The binder covers a surface of the Agrobacterium Ser/Thr protein kinase RdoA made of a helix, the strands and loops that follow it, and a nearby hairpin turn. This surface mixes acidic side chains with exposed aromatic and aliphatic ones.

Target sequence: MLTRMEKHVLRVLREHEAEEEKGYEDAFVVSLAQRGYVATSPYTKHESGFVSRVISITDAGRAALERSVGSPVHKPAVDSGESGDE

Starting binder, a 91-residue minibinder: STEAEEKFEEMKKVLSKESAKELEKRFNKIIDLIKEGGDPKEIREKLRKFMEVMHEKVQKEIKENGKEELKDLKKEVLKQIKLLLVENLEN

All structures and effects on binding here are a model's predictions, not measurements.

At the start, the binder's helix 3 pairs R44 and R48 with the target's E17 and E19, and rests M51, E52 and H55 against the target's F50. On its helix 4, K74 reaches the target's E21 and Y24, while V86, L89 and E90 lie along the target's first helix. Every substitution is in the binder, and each variant is built on the running best and compared with it.

Q: Could you check whether P40E gives the target a stronger partner than the starting design?

A: No, a weaker one is predicted. P40, on helix 3, only grazes the target's H16, and with glutamate there the model cannot place the binder reliably. The new negative charge may sit badly near the target's E15 and E17.

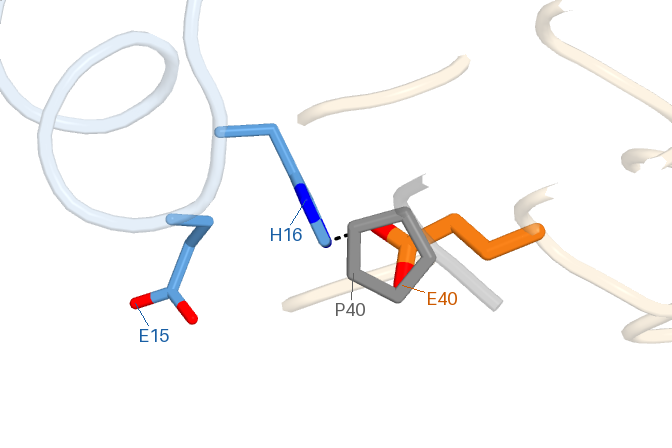
P40E near the target's E15 and H16, with the old side chain in gray, the new one in orange and target residues in blue. Here and below, any dashes link polar atoms that lie close in one sampled model; the text goes by what most predictions agree on, which may be fewer bonds.

Q: Is E87M expected to improve, impair or maintain binding?

A: It likely improves it. E87, on helix 4, has no lasting contact with the target, whereas methionine brushes the target's R4, M5 and H8. The binder's L89 also gains contact with the target's V12. A flexible nonpolar side chain plausibly suits the neighborhood of M5 better than a charge does. E87M is carried forward.

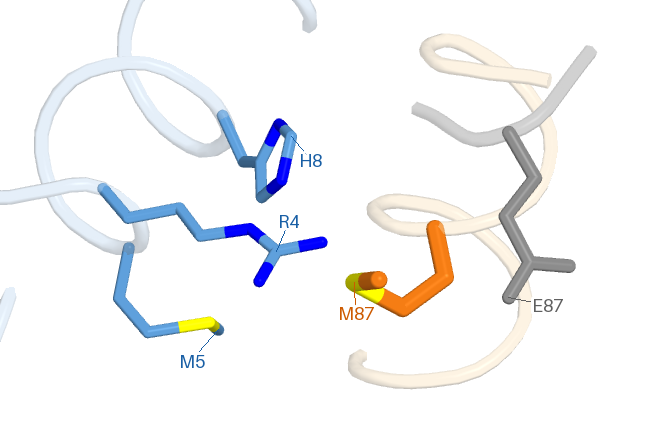
E87M with the target's R4, M5 and H8.

Q: Does the L85Y variant retain, exceed or fall short of the binding of the running best?

A: It roughly retains it, by prediction. L85, on helix 4, just reaches the target's V12. Tyrosine lies against V12 and H16 and hydrogen-bonds to H16, and the binder's R44 gains a hydrogen bond to the backbone of the target's E17. However, the binder's P40 loses its contact with H16, so gains and losses may cancel. Leucine stays.

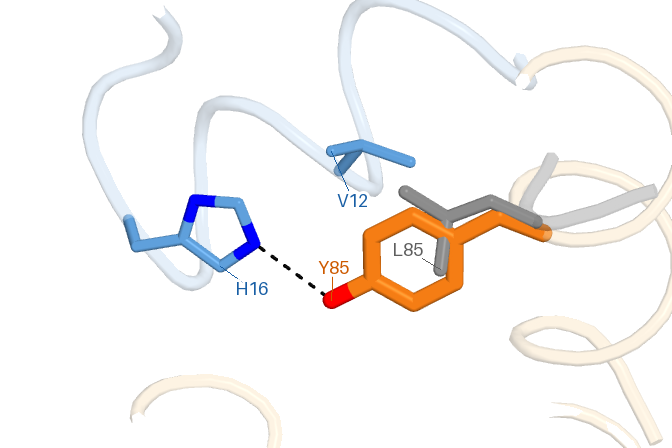
L85Y with the target's V12 and H16.

Q: How does L78F change affinity for the target?

A: It probably lowers it. L78, on helix 4, sits against the ring of the target's Y24. Phenylalanine gives up that contact and only skims the target's E21. The larger, stiffer side chain seems unable to use the space that leucine fills, and L78 is kept.

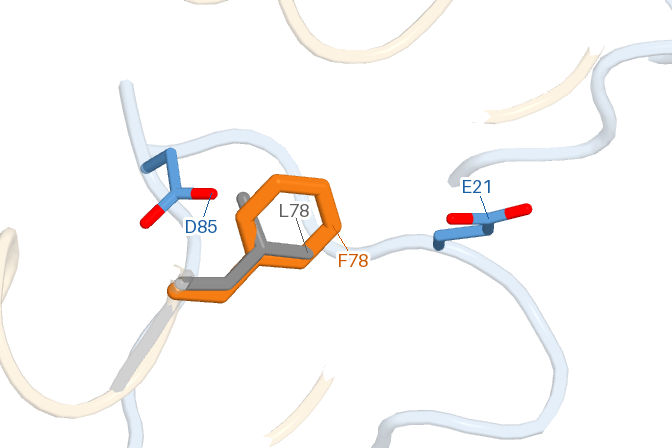
L78F with the target's E21 and D85, the old binder laid onto the new pose.

Q: Does K75L undermine what the running best already does well against the target?

A: Yes, it is predicted to undermine it. Lysine and leucine at this helix 4 position both lean on the target's Y24, so the contacts do not explain the loss. K75 stays.

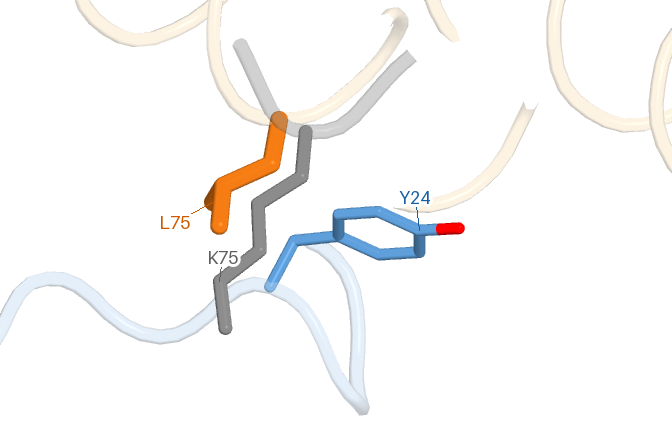
K75L beside the target's Y24.

Q: Would E52M give the target a stronger partner than the running best?

A: No, the model expects a weaker one. Methionine rests on the target's F50 just as glutamate does from helix 3, and the binder's H55 even gains a hydrogen bond to the backbone of the target's S48. These contacts leave the decline unexplained, but a greasier side chain beside an aromatic ring is no automatic gain. E52 stays.

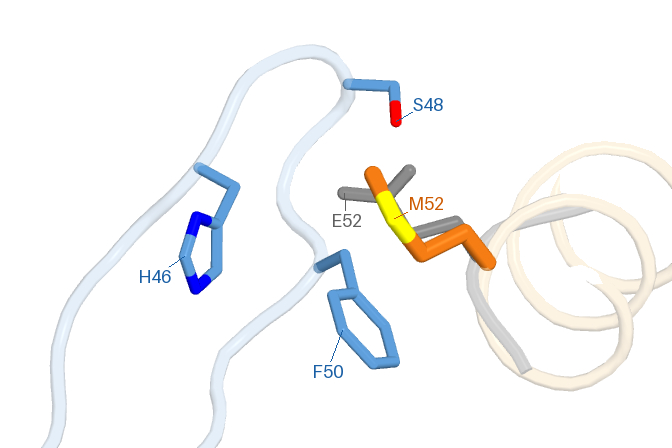
E52M with the target's H46, S48 and F50.

Q: Do E56D, K74E and E90Q together improve, impair or maintain binding?

A: They likely impair it severely, and no dependable bound arrangement emerges. In the running best, E56 grazes the target's S48, K74 forms a salt bridge with its E21 and lies on its Y24, and E90 touches its H8 and pairs with its R11. The variant removes the binder's half of both charge pairs and could set an acid against E21. No single substitution can be blamed, and none is kept.

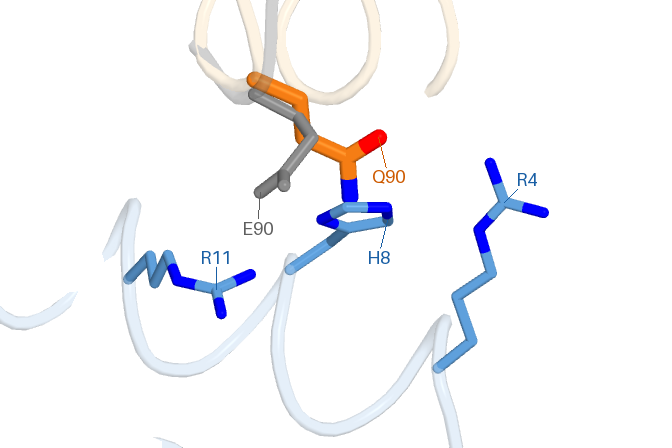
E90Q with the target's R4, H8 and R11, the variant laid onto the earlier design's pose.

Q: Does the variant with H55G, L78E and V86Y retain, exceed or fall short of the binding of the running best?

A: It is predicted to fall far short, with its position on the target uncertain. H55 normally hydrogen-bonds to the target's E21 and the backbone of G49, and lies against G49 and F50. L78 covers the target's Y24, and V86 meets its H8 and V12. Glycine removes a well-connected side chain and can loosen a helix, while glutamate puts charge into a nonpolar contact. Either could matter, but the three effects cannot be separated. All are dropped.

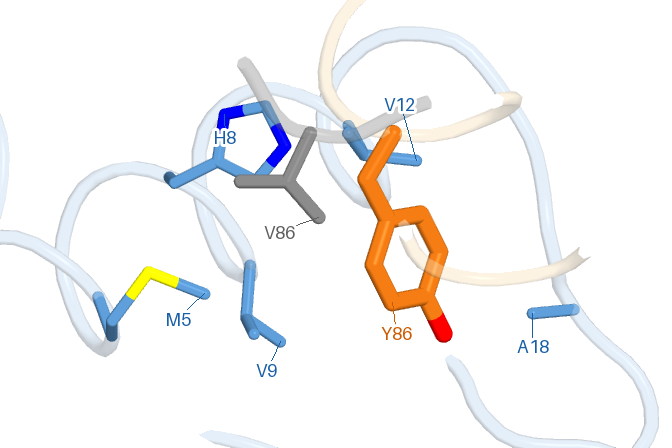
V86Y with the target's M5, H8, V9, V12 and A18.

Q: What does E52K do to affinity for the target?

A: It probably lowers it sharply. Glutamate rests on the target's F50, but with lysine the model finds no convincing fit. Since methionine also fares worse, a long side chain is apparently not enough here, and the acidic tip may matter. E52 stays.

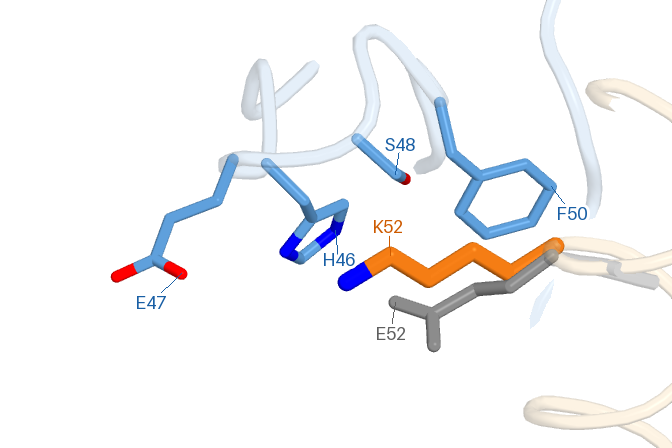
E52K with the target's H46, E47, S48 and F50, the variant laid onto the earlier design's pose.

Q: Do R48H, K74M and E90S undermine what the running best already does well?

A: Yes, heavily, according to the model, which cannot settle on a binding mode. The binder's R48 lies along the target's E19, forms a salt bridge with it and hydrogen-bonds to the target's H46. Histidine is shorter and mostly uncharged. K74 and E90 also lose the charges that pair with the target's E21 and R11. Removing these salt bridges together may be too much, though each one's share is unknown. The variant is set aside.

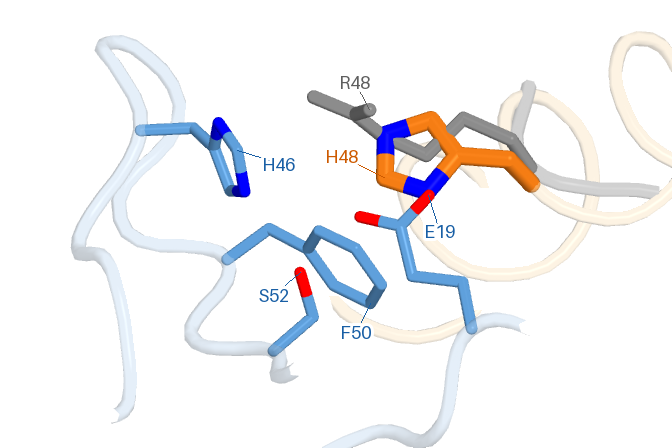
R48H with the target's E19, H46, F50 and S52, the variant laid onto the earlier design's pose.

Q: Could you check whether P40L with V86Y gives the target a stronger partner?

A: Yes, a stronger one is predicted. Position 40 trades proline's contact with the target's H16 for leucine's with its E15. At 86, valine sits on the target's H8 and V12, whereas tyrosine reaches M5, V9 and D26 and hydrogen-bonds to D26. A ring with a hydroxyl suits a nonpolar patch edged by an acid. Neither substitution is isolated, but V86Y can evidently be accommodated, which casts suspicion on its earlier companions, H55G and L78E. P40L and V86Y are carried forward.

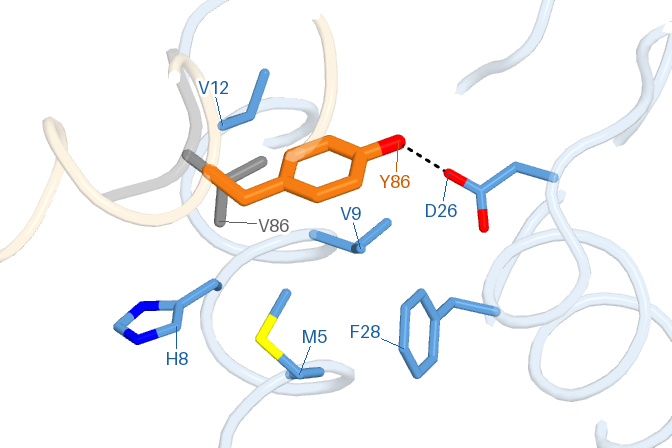
V86Y with the target's M5, H8, V9, V12, D26 and F28.

Q: Should E90S alone improve, impair or maintain binding?

A: It likely improves it. In the current running best, E90, at the end of helix 4, touches the target's H8 but no longer pairs with R11. Serine keeps that contact and adds a hydrogen bond to H8, so a small hydroxyl appears more useful than an unpaired charge. This hints that R48H or K74M drove the earlier loss, although the background has changed. E90S is kept.

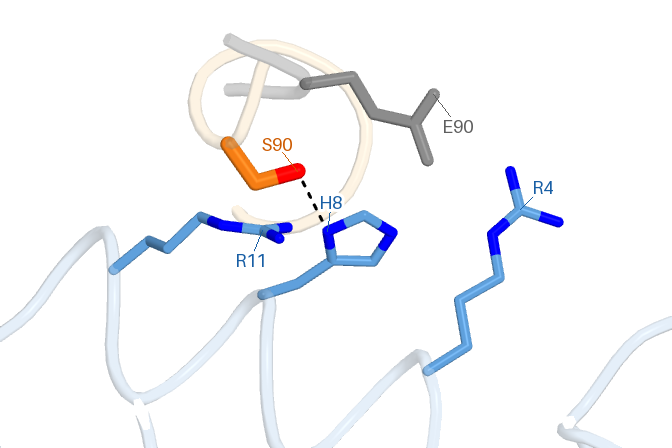
E90S with the target's R4, H8 and R11.

Q: Does the variant with K74V, K75F and L83M retain, exceed or fall short of the binding of the running best?

A: It is computed to retain about the same binding. V74 and F75 both touch the target's Y24, as the lysines do, but the salt bridge to its E21 disappears. At 83, leucine's faint contacts with the target's M5 and F28 become a firmer one with M5. Nonpolar packing may offset the lost charge pair, which is therefore dispensable in this combination. The running best is unchanged.

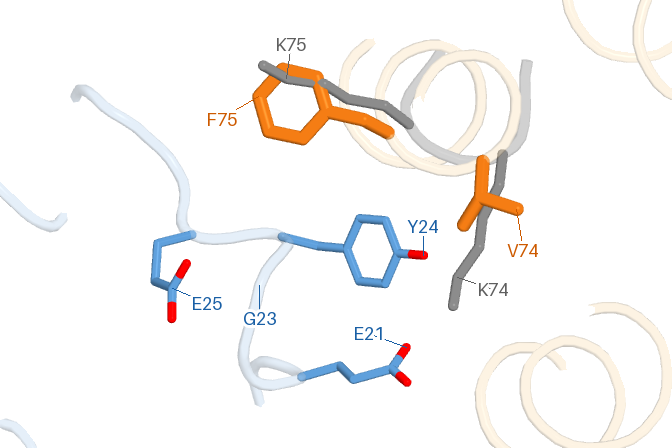
K75F and K74V with the target's E21, G23, Y24 and E25.

Q: How does E52D change affinity for the target?

A: It probably lowers it greatly. Aspartate keeps the charge and hydrogen-bonds to the target's S48 but, being one carbon shorter, loses contact with F50. Taken with methionine and lysine, this suggests that the position needs both glutamate's reach and its acidic group. E52 stays.

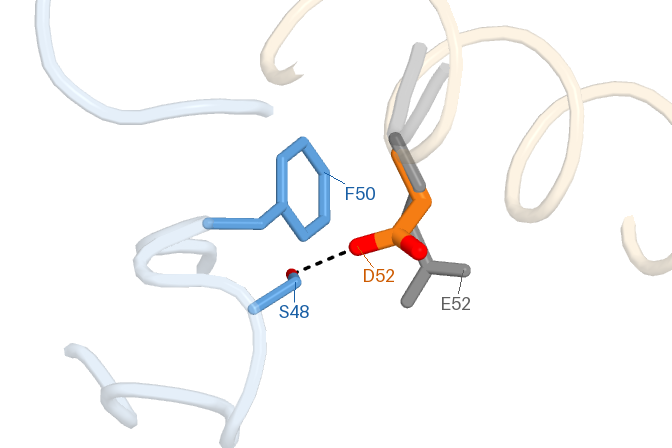
E52D with the target's S48 and F50.

Q: Do E56I, K71I and K82R undermine what the running best already does well?

A: No, they are predicted to build on it. E56 has no stable contact by now, whereas isoleucine rests on the target's S48, and the binder's E52 gains contact and a hydrogen bond with that serine. Position 71 only brushes the target's Y24 either way. R82 keeps lysine's hydrogen bond to the Y24 backbone but moves the salt bridge from the target's E20 to D26, also lying against D26. Arginine's broad charged group suits such a double role, though the credit cannot be divided. All three are carried forward.

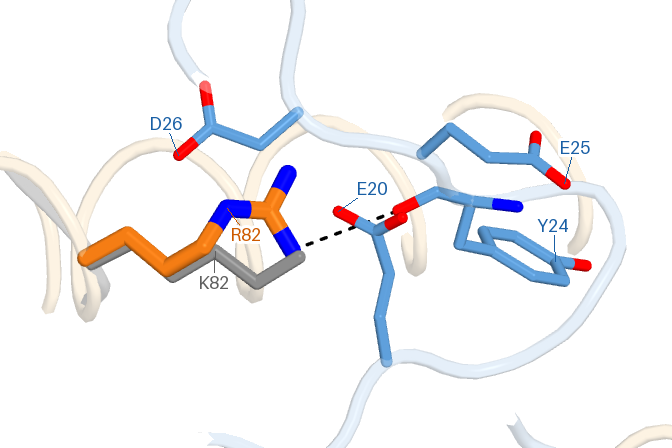
K82R with the target's E20, Y24, E25 and D26.

Q: Would L40N, K41R and K74N give the target a stronger partner than the running best?

A: No, a much weaker one is predicted. L40 now covers the target's V12, E15 and H16, while asparagine only grazes the last two. K41 lies on H16, but arginine finds no lasting contact. N74 stays on the target's Y24 and hydrogen-bonds to it, yet loses the salt bridge to E21. Elsewhere, the binder's L89 gains contact with the target's V12, while R44 and R82 lose their packing against its A18 and D26. Thinner coverage around H16 plausibly contributes, but no substitution is isolated, and none is kept.

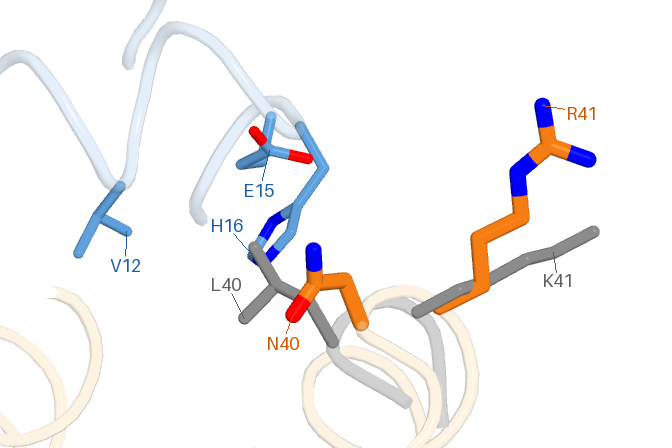
L40N and K41R with the target's V12, E15 and H16.

The best design overall carries P40L, E56I, K71I, K82R, V86Y, E87M and E90S. It is predicted to bind far better than the start, with a confidently modelled interface.

Final sequence: STEAEEKFEEMKKVLSKESAKELEKRFNKIIDLIKEGGDLKEIREKLRKFMEVMHIKVQKEIKENGKEELIDLKKEVLKQIRLLLYMNLSN

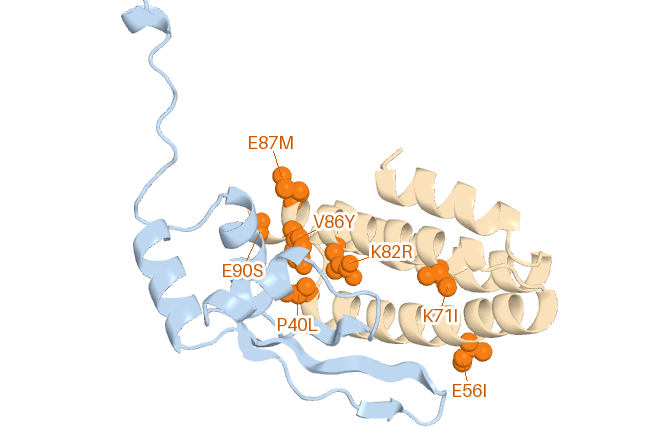
The whole final complex, with the target in pale blue, the binder in pale orange and side chains that differ from the start as orange spheres.

Along the target's first helix, the predictions favor largely nonpolar binder side chains: L40 and L85 at V12, M87 at M5, and Y86 over M5 and V9 with its hydroxyl on D26. A small polar S90 suits the target's H8. The acidic stretch is met by positive charge, with the binder's R48 at E19, R82 at D26 and K74 at E21, though the last can be traded away in some company. The target's Y24 takes leucine at 78, flanked by the lysines at 74 and 75. Its S48 to F50 turn takes M51, E52, H55 and I56, with glutamate preferred at 52 over every alternative tried.

The predictions argue against an acid at 40, phenylalanine at 78, leucine at 75, and shortening, neutralizing or reversing the charge at 52. They also discourage removing several salt bridges or well-connected side chains at once, and they show that an added hydrogen bond need not make a better design.